Q: The target is MJ0717, an uncharacterized protein from Methanocaldococcus jannaschii: MIFNEYEEFCKKMDECIEKYKGKFGCIVTFNGFVREYDLKDGEKVPSKGMKIDEDILEKLKLVIEEAKNKFDVIDILFYHNTGFLSIGERIASIAVFARHRKEGFEALEYIINEMKKYH

The starting nanobody is: EVQLVESGGGLVQPGGSLTLSCAASGFTFSKTIMAWYRQAPGKKRELVAGITTSGSTYYMDSVKGRFTISRDNAKNSVYLQMNSLRAEDTAVYYCAAMGLSGSGGAEDAFYWGQGTLVTVSS

Structure prediction before any mutation:
Amino acid sequence: MIFNEYEEFCKKMDECIEKYKGKFGCIVTFNGFVREYDLKDGEKVPSKGMKIDEDILEKLKLVIEEAKNKFDVIDILFYHNTGFLSIGERIASIAVFARHRKEGFEALEYIINEMKKYH
Amino acid sequence: EVQLVESGGGLVQPGGSLTLSCAASGFTFSKTIMAWYRQAPGKKRELVAGITTSGSTYYMDSVKGRFTISRDNAKNSVYLQMNSLRAEDTAVYYCAAMGLSGSGGAEDAFYWGQGTLVTVSS
């Protein structure tokens, strides 16, 4: 499931923890934020923020479906922000419900690597 | 009523080409993410390619550079051009229509066609 509102992602997290009670051994999460600097030729430069097109949500839905096909995970919840993001704003939050941590980590790494292609 | 009708499957030799088509009706096609899935005997159904409402595309790694997904919103149709076909591409190919999650994390709407068989054999 993909969300553009962080509060809806948080609400669904609580629902899924109850829904999958006893089925998952871990939830592997990622939280990304806009840093105060960017890297240019290996050097830190002041960040001017980050612009994210709304069409990223459709692309990430395809990423989630592929991750579910590749990895034996229970469910994936994915929040992504859109528009202009200022320093310190949340970019994304991802939660992978997994039976064991190996597939959870593998799925999360795959999702993050694919997501970065649209930044 | 939602309908997805695939066509263009058949028997082809390795290295050959096929074009799959999917005619859609019963929903707002231009506002719907479209995809192709496939299922080989004894295997799980897998996402092959997807196309967003803006025309951005996604491909599984094994088909990149060989397959091309496209859409024609005027004809409510989605296509899969398959080139350089391999025996591993043998499967039933399904057209799929997918929506975004709504407010509150509602379940995504998924609709499937009946499938079209692609056989790649010498």

How does it sit?

A: Every structure and outcome here is a computed prediction, not a measurement. Numbering is sequential along each chain, with no antibody scheme.

The nanobody lies against a target helix. Its I33 in CDR1 covers target E58, K61 and L62. In CDR2, T52 and S56 rest on target K59, T53 hydrogen-bonds to E58, and Y58 lies over L62 and E66. In CDR3, M98 meets target K61 and L62.

Q: What do the binder changes Y58R, M98F, A106Y and A109I do?

A: This mutant ranks far higher and becomes the reference, the design that further changes build on. Binder R58 trades tyrosine's hydrogen bond to target Y110 for one to Y118, extends its packing to V63, and forms salt bridges with E66 and E114. A long, positive side chain plausibly suits this greasy patch edged with acids. Binder F98 covers target K61 and E65, while Y106 newly engages I2, L57, E58 and K61. Binder I109 has no lasting contact. No change can be credited alone.

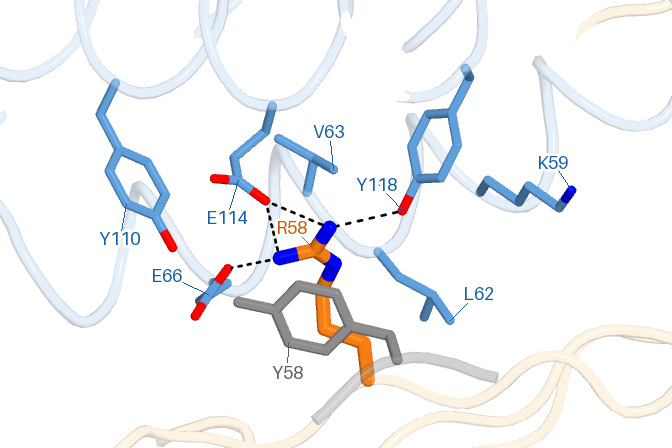
Y58R near target L62, E66, E114 and Y118, with the old side chain gray, the new one orange and target residues blue. Dashes in these pictures mark polar contacts in a single prediction; the text follows the consensus of the predictions, so the two can differ.

Q: And T32S, T53S and E107Y?

A: They are computed to be slightly favorable and are carried forward. Binder E107 touches only target M1, whereas Y107 lies against L57, E58 and K61, perhaps a better setting for a ring than an acid. Binder S53 keeps the hydrogen bonds to target E58, and position 32 stays off the interface.

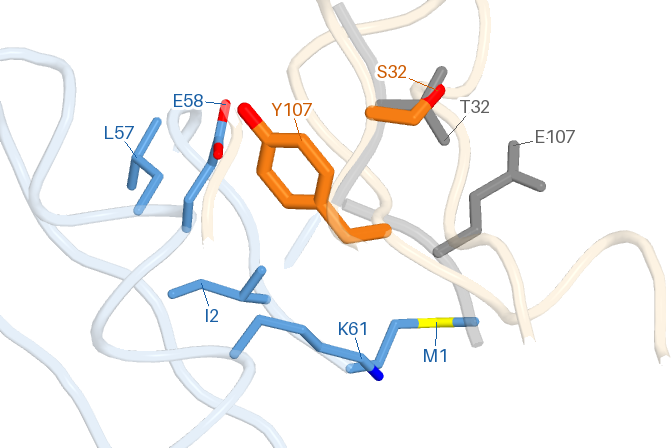
E107Y and T32S, with target M1, L57, E58 and K61.

Q: What about G99L and F110D in CDR3?

A: The mutant ranks slightly higher and is the new reference. Neither position holds a target contact before or after, so the contacts leave the gain unexplained.

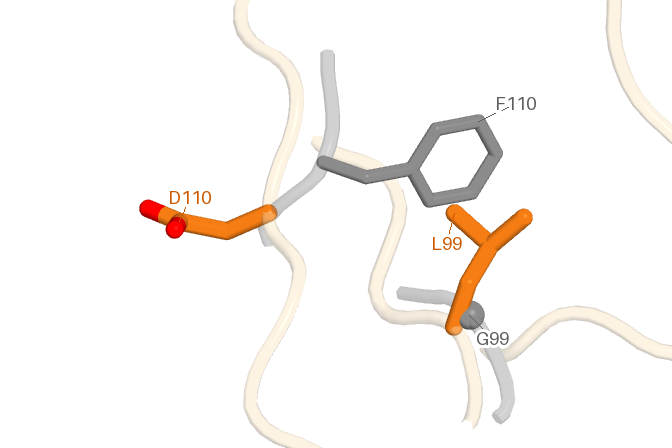
F110D and G99L, with no target residue near enough to draw.

Q: How do T52R and Y106L fare?

A: They rank far lower and are dropped. Binder R52 adds hydrogen bonds to target K59 and Y118, but neighboring S56 loses K59 and R58 stops packing on E66. The larger residue may displace CDR2. Binder Y106, which now rests on target M1 and F3, gives way to a leucine against I2, N4 and L57.

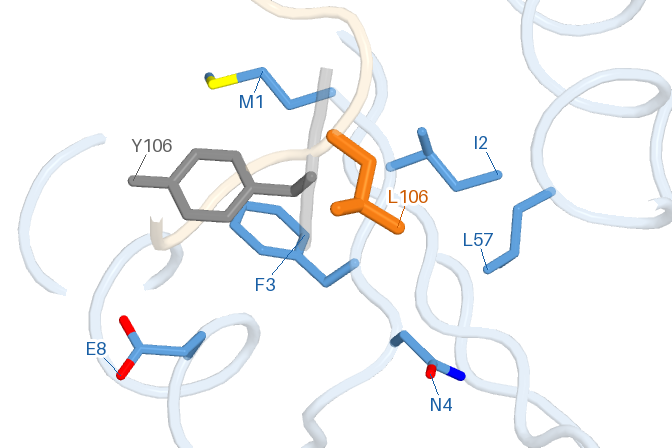
Y106L beside target M1, I2, F3, N4 and L57.

Q: What happens with R58Y, F98M, Y106I and Y107E?

A: Binding is predicted to weaken, so the reference stays. Binder Y58 lacks the salt bridges to target E66 and E114, M98 loses E65, and E107 only grazes the surface. Binder I106 pairs with the backbone of target I2, apparently without making up the difference.

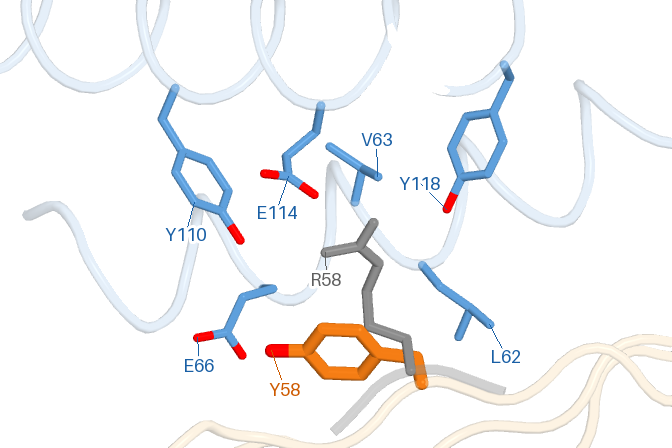
R58Y among target L62, V63, E66 and E114.

Q: And I33Y with Y106S?

A: That pair is computed to be strongly unfavorable. Binder Y33 keeps target E58 and K61 but loses L62, and S106 retains only F3. The ring may fit poorly where isoleucine sits, though the changes are not separated.

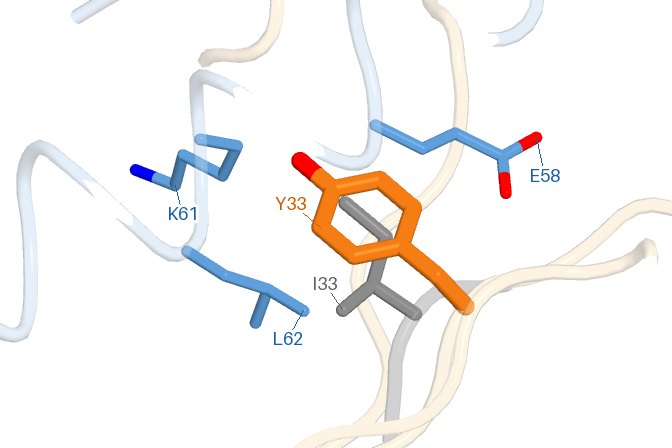
I33Y against target E58, K61 and L62.

Q: What of T52R, R58W and F98R?

A: The mutant ranks far lower. It replaces binder side chains lying along the target helix, but its placement is too uncertain for new contacts to be read.

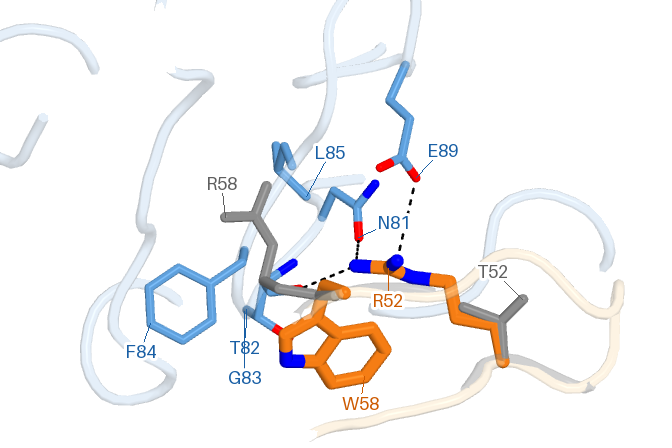
R58W and T52R, with the old binder overlaid on the new pose near target N81, F84, L85 and E89.

Q: How about K31D and R58Y?

A: These are predicted to weaken binding. Binder position 31 only brushes target E58 either way. Binder Y58 hydrogen-bonds to target E66 but gives up the salt bridges and the packing on L62 and V63, making arginine's loss the likelier cause.

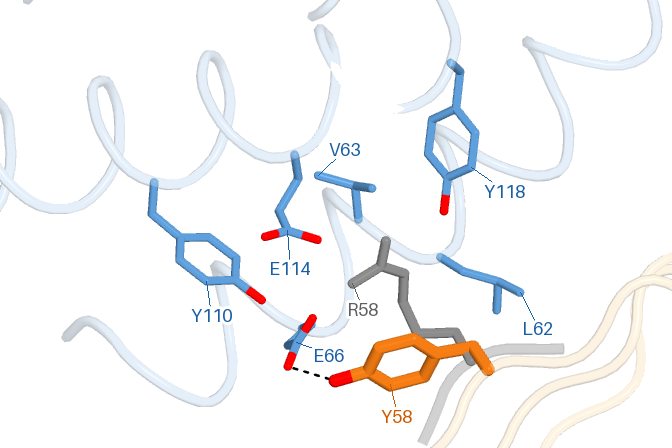
R58Y beside target L62, V63, E66 and E114.

Q: What do I33N, S53K, R58V and Y107N give?

A: A far lower rank, with no dependable pose. Removing nonpolar surface at binder 33 and 107 along with the charge at 58 could be responsible, but that is inferred from the old contacts alone.

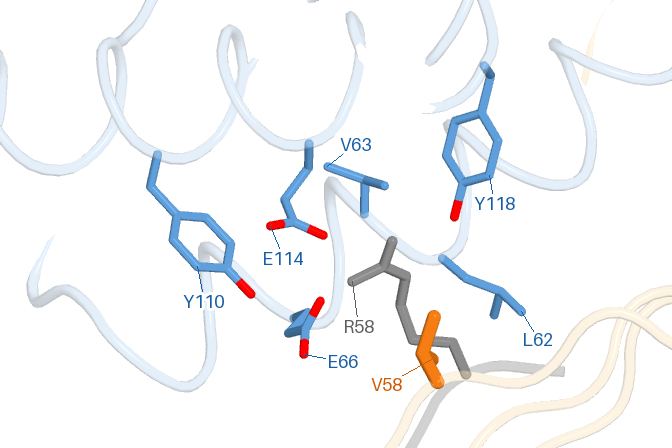
R58V with target L62, E66, E114 and Y118.

Q: And Y107P, D108L and D110K in CDR3?

A: The rank is about the same, and the reference stands. Binder P107 touches target M1 and F3 in place of tyrosine's I2, E58 and K61. Binder L108 picks up target K61, and K110 gains a salt bridge to E65, so gains and losses may cancel.

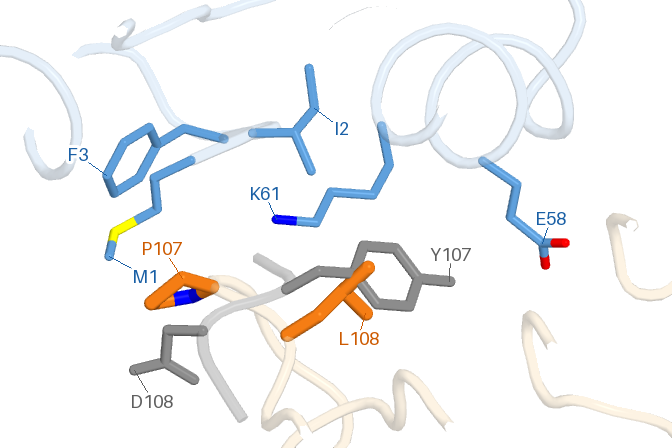
Y107P and D108L near target M1, F3, E58 and K61.

Q: What about T52N and R58W in CDR2?

A: They are predicted to weaken binding greatly. Binder N52 loses target K59, as does S56. Binder W58 holds only target E66, suggesting that aromatic bulk cannot replace arginine's reach and charge.

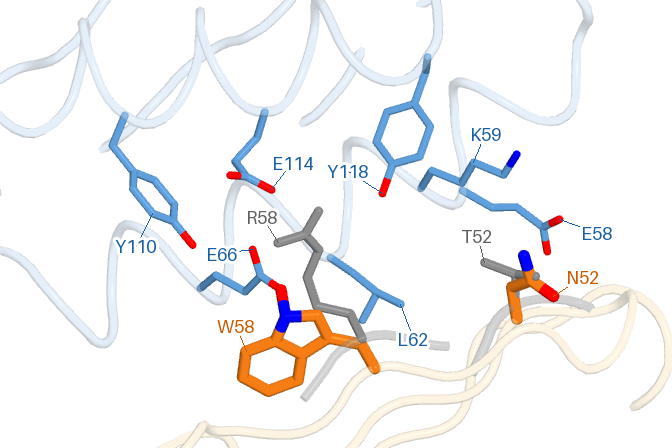
R58W and T52N with target E58, K59, E66 and E114.

Q: How do F98H and Y106V compare?

A: Predicted binding is essentially unchanged. Binder H98 keeps target K61 while losing E65, and V106 lies on I2, F3 and N4 instead of M1 and F3. Neither replaced side chain seems indispensable.

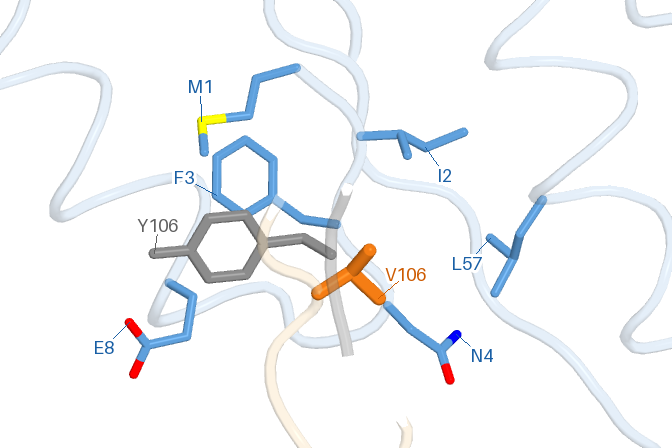
Y106V beside target M1, I2, F3 and N4.

Q: And I33H, F98W and D108L?

A: Together they rank far lower. Binder H33 gains a hydrogen bond to the backbone of target E58 but leaves K61. Binder W98 adds target L62, and L108 moves from M1 to K61. Meanwhile binder S56 loses target K59 and R58 loses V63, so the new rings may nudge CDR2 out of place.

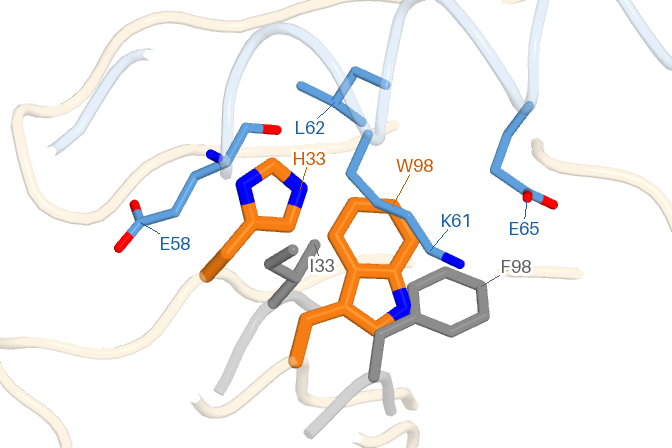
I33H and F98W against target E58, K61, L62 and E65.

Q: What comes of T52M, S53K, G105P and Y106V?

A: The set is computed to be unfavorable. Binder M52 adds target L62, K53 forms a salt bridge with E58, and P105 takes over M1 and F3 as V106 shifts to I2 and L57. Yet binder S56 loses target K59, and framework L47 loses E65 and N69. The local gains may cost the overall fit.

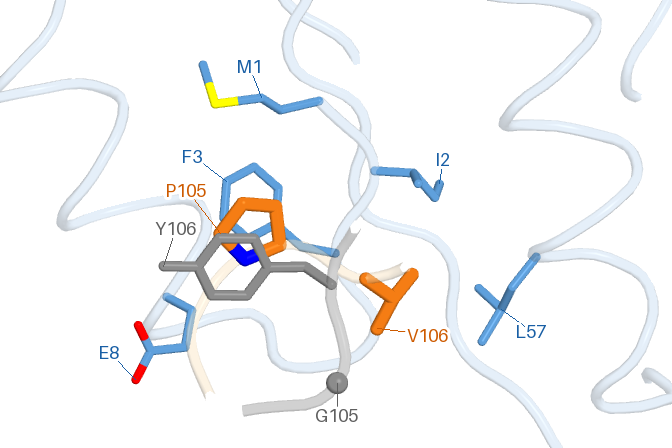
Y106V and G105P near target M1, I2, F3 and L57.

Q: What about S54G, F98L and G102S?

A: The rank hardly moves. Binder L98 covers target K61 and E65 as phenylalanine does, suggesting a ring is optional. Binder position 54 still only skims target E58, and 102 stays unengaged.

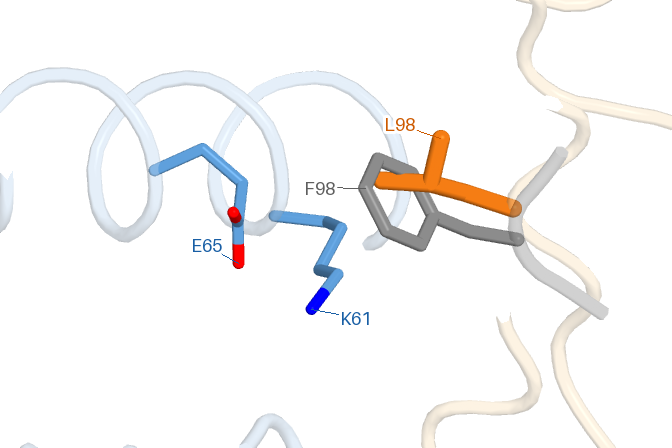
F98L against target K61 and E65.

Q: And S54G, Y106V and Y107P?

A: This mutant ranks about level with the reference. Binder P107 gives up most of tyrosine's contacts, but V106 moves onto target I2, L57 and K61, and G104 pairs with the backbone of N4. CDR3 seems able to compensate by rearranging, while binder G54 remains peripheral.

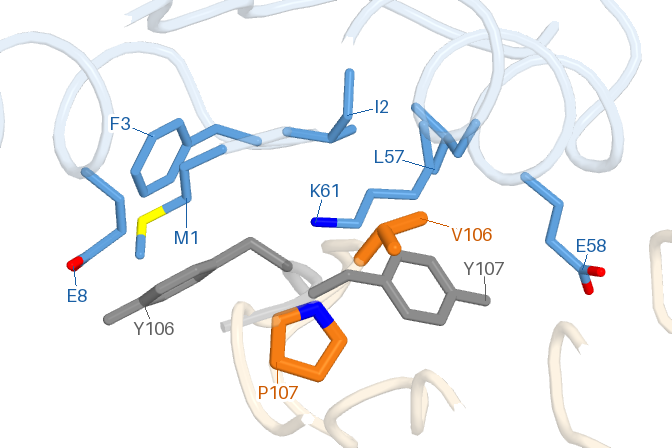
Y106V and Y107P with target I2, L57, E58 and K61.

Q: Which design ranks highest overall?

A: The reference carrying T32S, T53S, Y58R, M98F, G99L, A106Y, E107Y, A109I and F110D. It ranks far higher than the start, and its interface is predicted with confidence.

Its sequence is: EVQLVESGGGLVQPGGSLTLSCAASGFTFSKSIMAWYRQAPGKKRELVAGITSSGSTRYMDSVKGRFTISRDNAKNSVYLQMNSLRAEDTAVYYCAAFLLSGSGGYYDIDYWGQGTLVTVSS

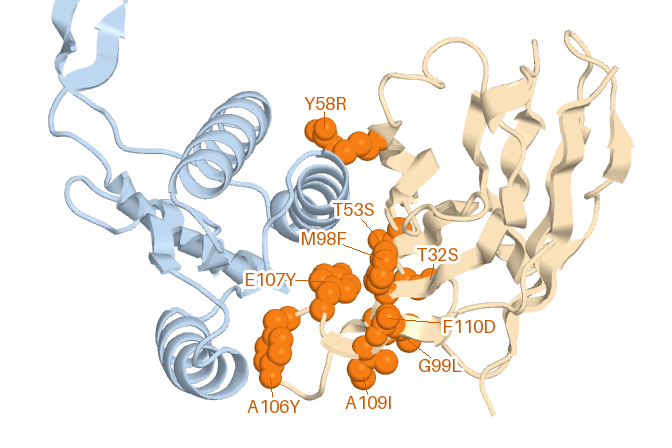
The final complex, with the target pale blue, the binder pale orange and side chains that differ from the start as orange spheres.

Q: What does this target want from a binder?

A: The predictions favor arginine at binder 58, lying across target L62 and V63 and pairing with E66 and E114. They also favor compact, branched residues against the helix: isoleucine at binder 33 and threonine at 52. Every mutant replacing one of these ranks lower, though always alongside other changes. A small hydroxyl side chain at binder 53 suits target E58.

CDR3 has more latitude. Phenylalanine, leucine or histidine at binder 98 can cover target K61, and tyrosines at 106 and 107 can give way to valine and proline while the loop still meets the target's N-terminus. The predictions argue against uncharged residues at binder 58, rings or polar groups at 33, and longer side chains at 52, even when these add contacts of their own.